Nanobody variants against a putative small protein

The starting design is a 126-residue nanobody that meets its target, a putative small protein, with all three CDR loops.

Target sequence: MDINRNLSKEPESLFYYQPGDLVILKHAELNSPIMLVQEKVTRQFKQGGKICDMFKGMKCIWFDKNNVLQEAIFSTKDLQLYK

Starting nanobody: EVQLVESGGGLVQAGDSLRLSCTASGRSLSAYNVAWFRQAPGKEREFVSVIIIIVGRTDYADSVRGRFSISADSAKNTVYLQMNSLKPEDTAVYYCAVGDLFSLDFEKGPEEYDHWGQGTQVTVSS

Predicted starting complex, target first:
Amino acid sequence: MDINRNLSKEPESLFYYQPGDLVILKHAELNSPIMLVQEKVTRQFKQGGKICDMFKGMKCIWFDKNNVLQEAIFSTKDLQLYK
Amino acid sequence: EVQLVESGGGLVQAGDSLRLSCTASGRSLSAYNVAWFRQAPGKEREFVSVIIIIVGRTDYADSVRGRFSISADSAKNTVYLQMNSLKPEDTAVYYCAVGDLFSLDFEKGPEEYDHWGQGTQVTVSS
């Protein structure tokens, strides 16, 4: 256990989020649902004639305004820890 | 696995309004950026409008700003394009599109979209 990392403040500096983290969309304030991070996702792309793997984002789940479970892949640049 | 079906196109006169619908199956649209593009004969697809449903943000091409309005009804898994004050230059096949990656940036390039509907024809006569 890392008491100095005591969650409250490492969030914005993380390159990745951890499964189980609660996140919201940056700059969306009251419009963002609270979402649960499930896993890291990667995507393949071509660069210089090679196929490369690139970190794509974090798969998150949440309930929408109709209480239906939703999932999507979010770029970490758009996320911040909820707490 | 997601399928998109556009409807609501037709032949109208300049100054008229039309409302296009894009209904999805196989995936909820509320999780992603949903865009309308259009393609006139002999031209490349051009961006018309985009909505980021989860946060309710929208953007428009300059050529349609103030005349077109994009909206969503998440319960029906449907995105609408309300087109007012139509002009002959709005004549095109209109497509809706959705990508596999969510972003808070308005994605206006067609290459950012992985799934497309069949299109609906809008024809505006003078």

Numbering runs sequentially along each chain and follows no antibody scheme. In CDR1, S28 hydrogen-bonds to target Q70, and A31 rests on target W62. In CDR2, I54 covers the target's hydrophobic L25, P33, W62 and F74, while V55 and R57 meet the loop holding target H27 and A28. In CDR3, L101 leans on target K56 and I73, F102 pairs backbones with I73, L104 reaches target L25 and D78, and D105 forms a salt bridge with target K77.

All structures and effects here are computed by a structural model, plausible but unverified by experiment. Each variant is made from, and compared with, the parent sequence, meaning the best design so far. Swaps always refer to nanobody residues.

1. Is the F102->I variant predicted to bind the target more strongly? Yes, it appears to. In CDR3, isoleucine gives up phenylalanine's contact with target L25 but still touches F74, and its backbone now hydrogen-bonds to target S75 as well as I73. A compact, beta-branched residue probably suits this strand-like pairing. The swap is carried forward.

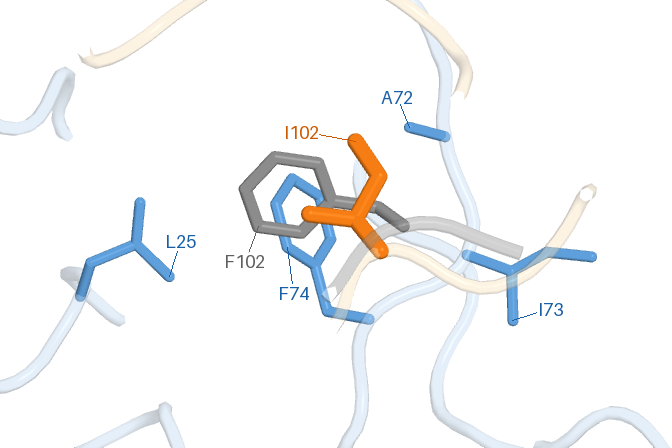
F102->I beside target L25, A72, I73 and F74, with the old side chain gray, the new one orange and target residues blue. These views use one predicted model apiece and draw its polar contacts as dashes; only those that persist from model to model count as bonds in the text.

2. Does V55->A weaken or strengthen predicted binding? It strengthens it. This CDR2 valine touches target L25 in the parent sequence, whereas alanine sits against target A28 and makes a backbone hydrogen bond with E29. Nanobody I54 also gains contact with target L25, and R57 with E29. The smaller side chain may let the two loops settle closer. A55 is kept.

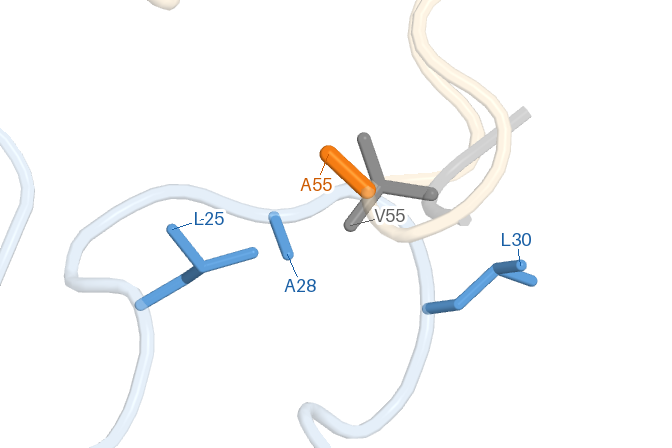
V55->A near target L25, A28 and L30.

3. Is the I102->E variant a poorer binder than the parent sequence? Yes, it is predicted to be far poorer. Isoleucine lies against target F74, but with glutamate the model cannot place the nanobody reliably, so there are no new contacts to compare. Burying a charge beside an aromatic ring is likely costly. I102 stays.

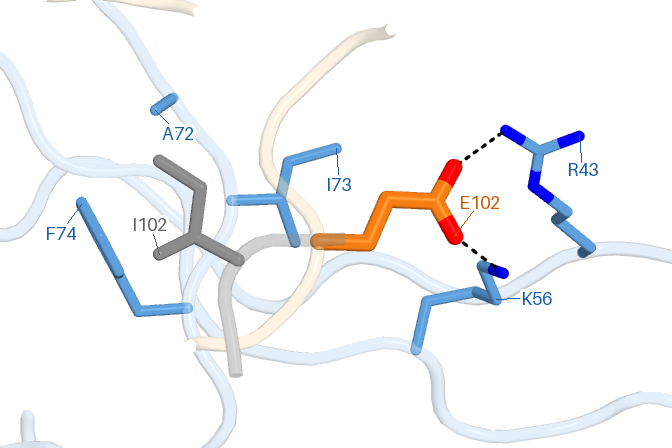
I102->E with target R43, K56, A72, I73 and F74.

4. What is the expected affinity change for the A31->K variant? A decrease. In CDR1, alanine only grazes target E71 and A72. Lysine forms a salt bridge with E71, but nanobody R27 loses its hydrogen bond to that residue's backbone. An exposed charge pair may not repay the disturbance, and the swap is dropped.

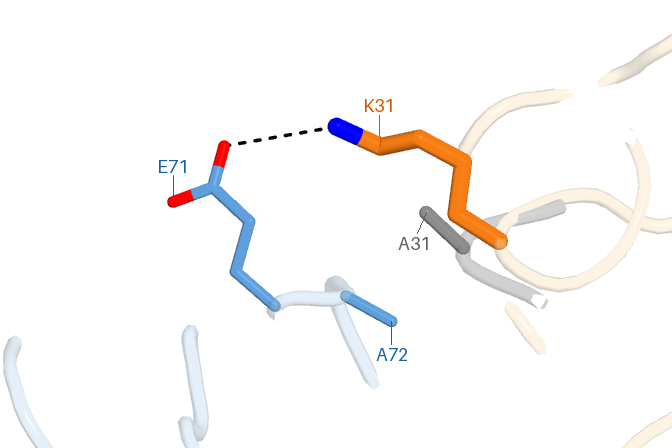
A31->K beside target E71 and A72.

5. How would I102->L + L104->Q change the binder's engagement with the target? It is predicted to weaken greatly. L102 keeps isoleucine's contacts. Q104 holds on to target D78 and trades contact with H27 for a hydrogen bond to the K26 backbone. Elsewhere, nanobody R57 loses its bond to the target H27 backbone, and D100 its salt bridge with target K56. This variant alone cannot divide the blame, and neither swap is kept.

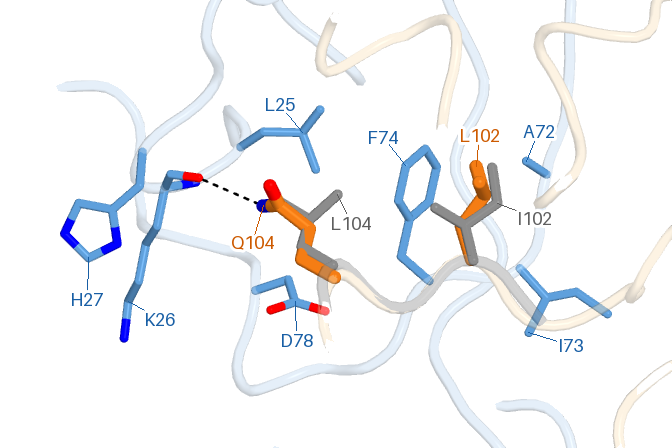
I102->L + L104->Q among target L25, K26, H27, A72, I73, F74 and D78.

6. Should I expect L101->Y + S103->G to leave binding intact, or change it? Expect a large change for the worse. In CDR3, tyrosine still meets target K56 and hydrogen-bonds to S75, but leaves leucine's hydrophobic partners I73 and F74. Glycine forfeits serine's hydrogen bond to target K77 and may loosen the loop. Either swap could be responsible, and both are set aside.

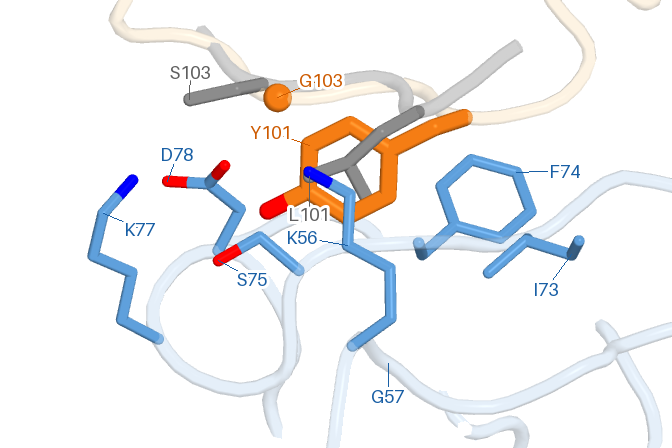
L101->Y + S103->G with target K56, G57, I73, F74, S75, K77 and D78.

7. Is the S28->T + D105->W variant predicted to bind more strongly? No, it appears to bind far more weakly. Threonine preserves the hydrogen bond to target Q70 and adds some packing. Tryptophan lies against target K77 without aspartate's salt bridge, and nanobody S103 loses its bond to that lysine too. Lost polar pairing is the likelier cause, though the swaps are not tested apart. The parent sequence stands.

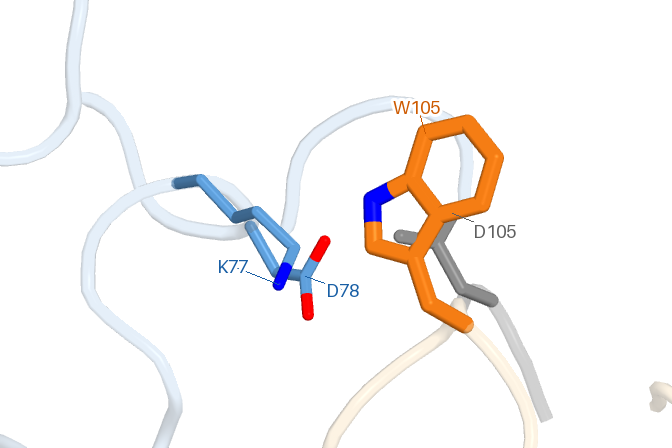
D105->W beside target K77 and D78.

8. Does D100->Y weaken or strengthen predicted binding? It weakens it sharply. This CDR3 aspartate forms a salt bridge with target K56, while tyrosine merely brushes target I73. A neutral ring cannot balance the lysine's charge, which suggests that the pairing matters. D100 is retained.

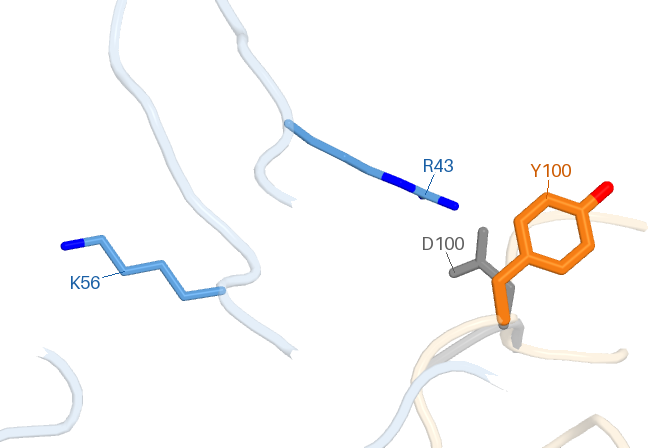
D100->Y near target R43 and K56.

9. Is the L101->I variant a poorer binder than the parent sequence? Yes, the model rates it poorer. Isoleucine keeps leucine's contacts with target K56 and I73 but misses F74. Nanobody D100 loses its salt bridge with K56, while D114 gains one with target R43. Branching nearer the backbone may shorten the side chain's reach and shift the loop. L101 stays.

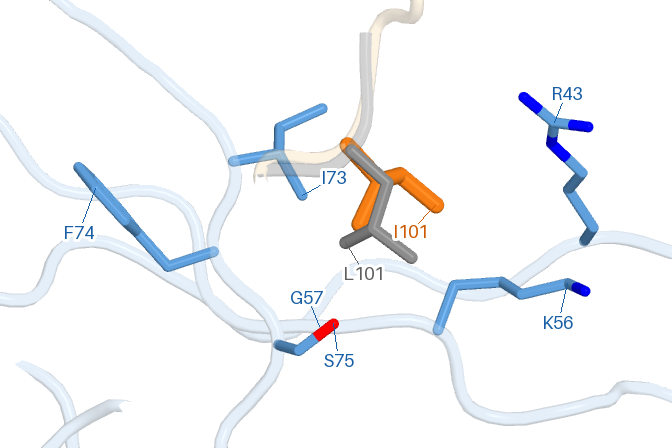
L101->I with target R43, K56, G57, I73, F74 and S75.

10. What is the expected affinity change for the R57->K variant? None to speak of. In CDR2, lysine lies against target E29 as arginine does, but lacks the hydrogen bond to the target H27 backbone. That bond seems dispensable, at least while a long, positive side chain remains. The parent sequence keeps R57.

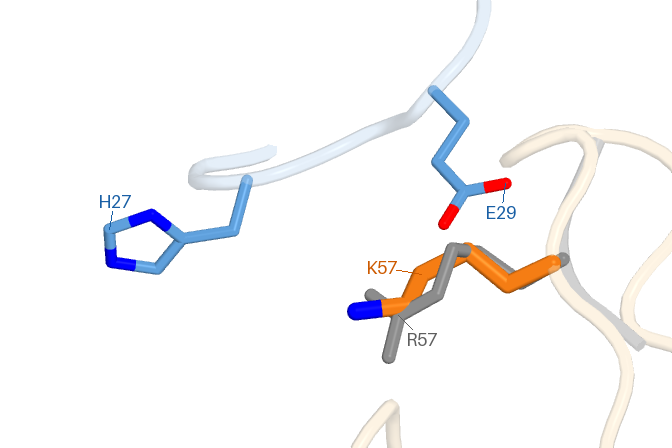
R57->K beside target H27 and E29.

11. How would A55->W change the binder's engagement with the target? In the model, it weakens engagement. Tryptophan spreads over target L25, A28, F74 and D78 and hydrogen-bonds to the K26 backbone. However, alanine's backbone bond with target E29 disappears, as does nanobody R57's contact there. Bulk probably holds the loops apart despite the wider contact, and A55 remains.

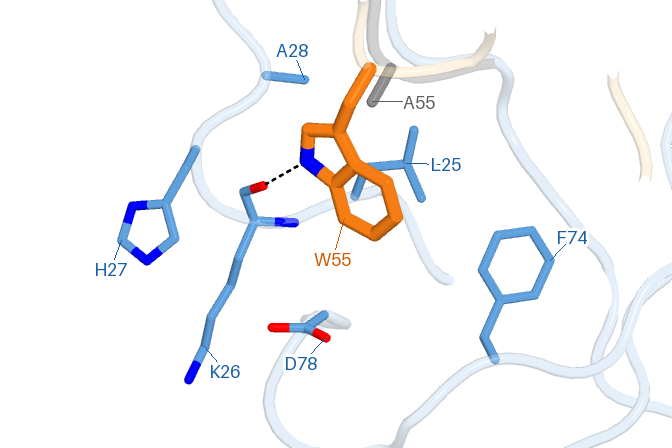
A55->W among target L25, K26, H27, A28, F74 and D78.

12. Should I expect I102->L alone to leave binding intact, or change it? Expect it to become much worse. Leucine keeps the backbone bonds to target I73 and S75 and the contact with F74, and nanobody L104 even gains contact with target L25. The contacts do not explain the drop, though isoleucine's greater preference for strand geometry might. This swap could suffice to explain variant 5, and it is dropped.

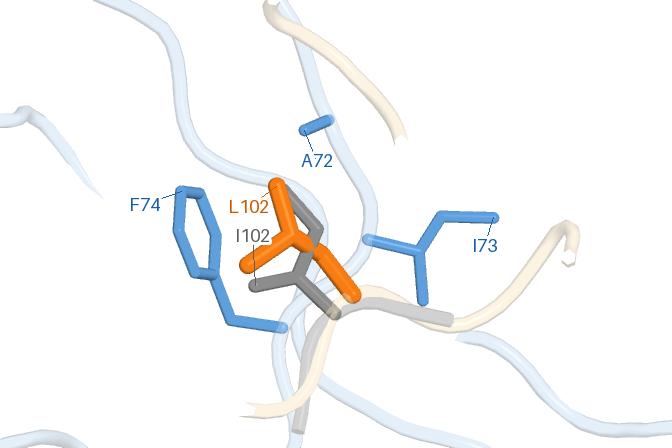
I102->L beside target A72, I73 and F74.

13. Is the S30->T variant predicted to bind more strongly? No, it appears comparable. Serine and threonine alike only skim target W62 and Q70, so the added methyl group at this edge of CDR1 seems to have little to do. S30 stays.

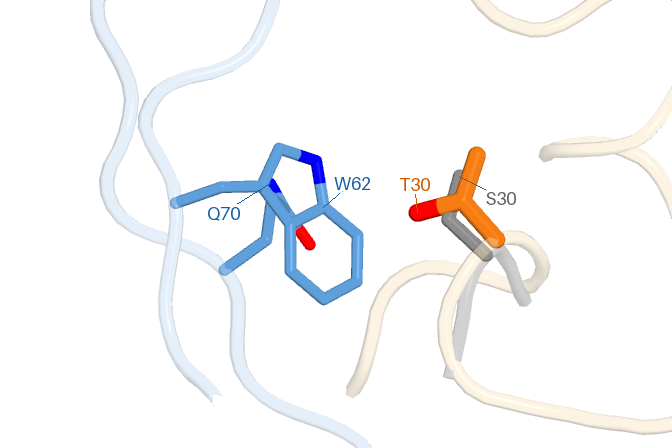
S30->T near target W62 and Q70.

14. Does I54->T + D100->G weaken or strengthen predicted binding? It weakens it greatly. The more polar threonine keeps only W62 from isoleucine's hydrophobic patch on the target, losing L25, P33 and F74. Glycine removes the salt bridge with target K56. Both losses plausibly hurt, in unknown shares, and neither swap is kept.

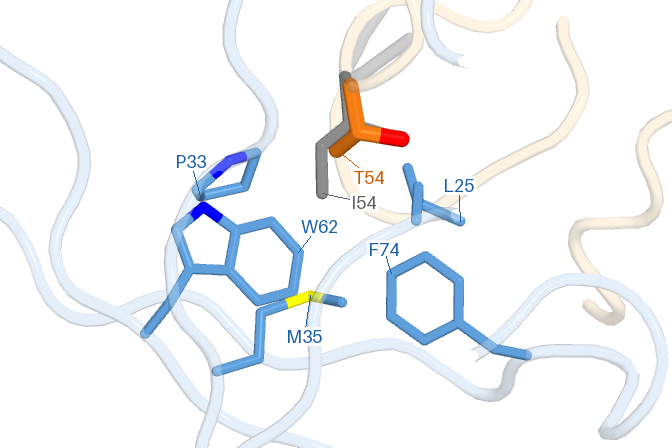
I54->T with target L25, P33, M35, W62 and F74.

15. Is the I54->V + L104->Y variant a poorer binder than the parent sequence? No, it is predicted to be better. Valine is smaller but still covers target L25, P33, W62 and F74. Tyrosine keeps leucine's packing and backbone bond with target D78, and exchanges contact with H27 for packing on K26 and a hydrogen bond to its backbone. A ring with a polar tip may suit that partly polar surface, but the gain belongs to the pair. Both swaps are carried forward.

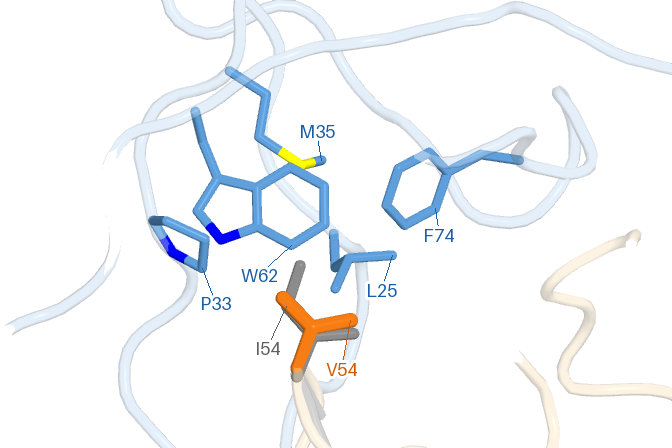
I54->V with target L25, P33, M35, W62 and F74.

16. What is the expected affinity change for the I102->Y + Y104->L variant? A large decrease. In the parent sequence, I102 nestles against target A72 and F74, and Y104 against K26 and D78. The variant has no dependable modelled placement. A large ring may crowd position 102, but the loss of Y104 could contribute too. Neither swap is adopted.

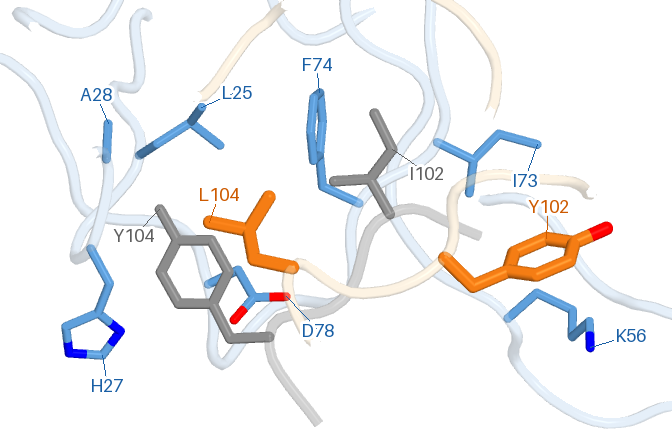
I102->Y + Y104->L among target L25, H27, A28, K56, I73, F74 and D78.

17. How would Y104->G change the binder's engagement with the target? The prediction is weaker engagement. Glycine keeps the backbone hydrogen bond to target D78, but loses tyrosine's packing on K26 and D78 and its bond to the K26 backbone. The side chain therefore appears to contribute, perhaps also by limiting loop flexibility. Y104 stays.

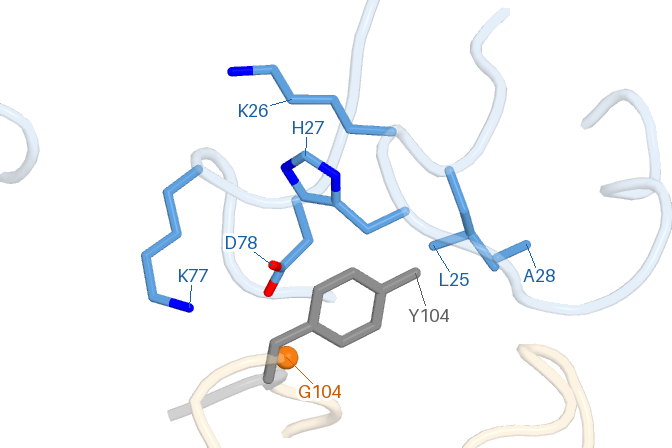
Y104->G with target L25, K26, H27, A28, K77 and D78.

18. Should I expect L101->E to leave binding intact, or change it? Expect a steep change for the worse. Leucine spans target K56, I73, F74 and S75, whereas glutamate holds only S75, with a hydrogen bond. Nanobody D100 gains a salt bridge with target R43, without rescuing the variant. Despite the nearby lysine, this site seems to need a hydrophobic side chain, and L101 remains.

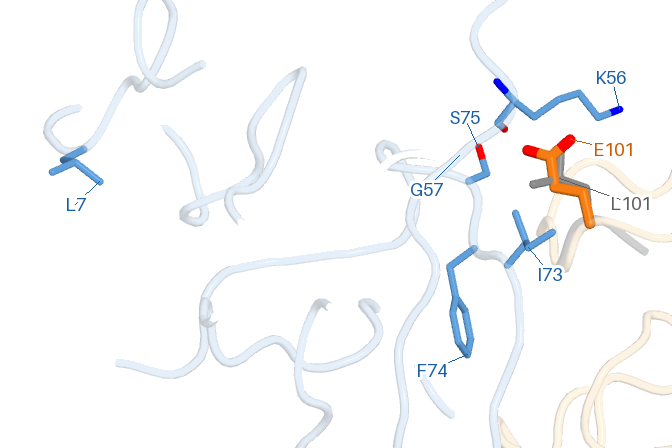
L101->E with target L7, K56, G57, I73, F74 and S75.

19. Is the A55->V + Y104->L variant predicted to bind more strongly? No, it appears to bind more weakly. Valine touches target L25, A28, N31 and S32 but loses alanine's backbone bonds with E29 and L30. Leucine keeps D78 and meets target L25 in place of K26. Nanobody V54 slips off target L25 and F74, and R57 off E29. Crowding at position 55 would agree with variants 2 and 11, though either reversion may contribute. Neither is kept.

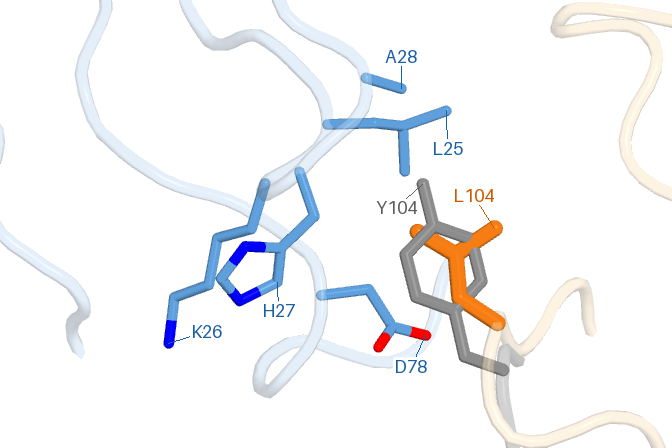
Y104->L beside target L25, K26, H27, A28 and D78.

The best design overall is variant 15, which differs from the start by I54->V + V55->A + F102->I + L104->Y. It is predicted to bind far better than the starting design, with moderate confidence in the modelled interface.

Final nanobody: EVQLVESGGGLVQAGDSLRLSCTASGRSLSAYNVAWFRQAPGKEREFVSVIIIVAGRTDYADSVRGRFSISADSAKNTVYLQMNSLKPEDTAVYYCAVGDLISYDFEKGPEEYDHWGQGTQVTVSS

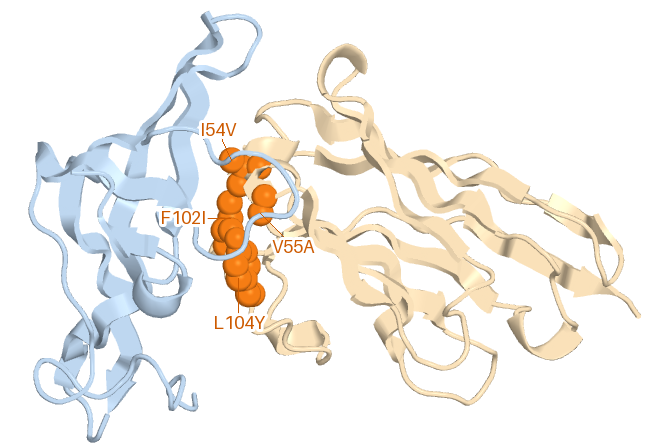
The whole final complex, with the target pale blue, the nanobody pale orange and side chains that differ from the start as orange spheres.

What does this target want from a binder? The predictions favor a CDR3 that pairs backbones with target I73 and S75, using isoleucine at 102 and leucine at 101 to cover the surface around F74. They favor keeping D100 opposite target K56, and S103 and D105 opposite K77, although only D100 is tested alone. At 104 they favor tyrosine, reaching target K26 and D78.

In CDR2, they favor valine or isoleucine at 54 for the patch of target L25, P33, W62 and F74, and a small alanine at 55 that lets the backbone reach E29 and L30. Position 57 accepts arginine or lysine. In CDR1, R27 and S28 supply hydrogen bonds to target E71 and Q70, and position 30 accepts serine or threonine.

The predictions argue against charge at 101 or 102, bulk at 55, lysine at 31, glycine at 104 and losing the acid at 100. Even exchanging leucine and isoleucine at 101 or 102 is disfavored, so shape seems to matter there as much as hydrophobicity.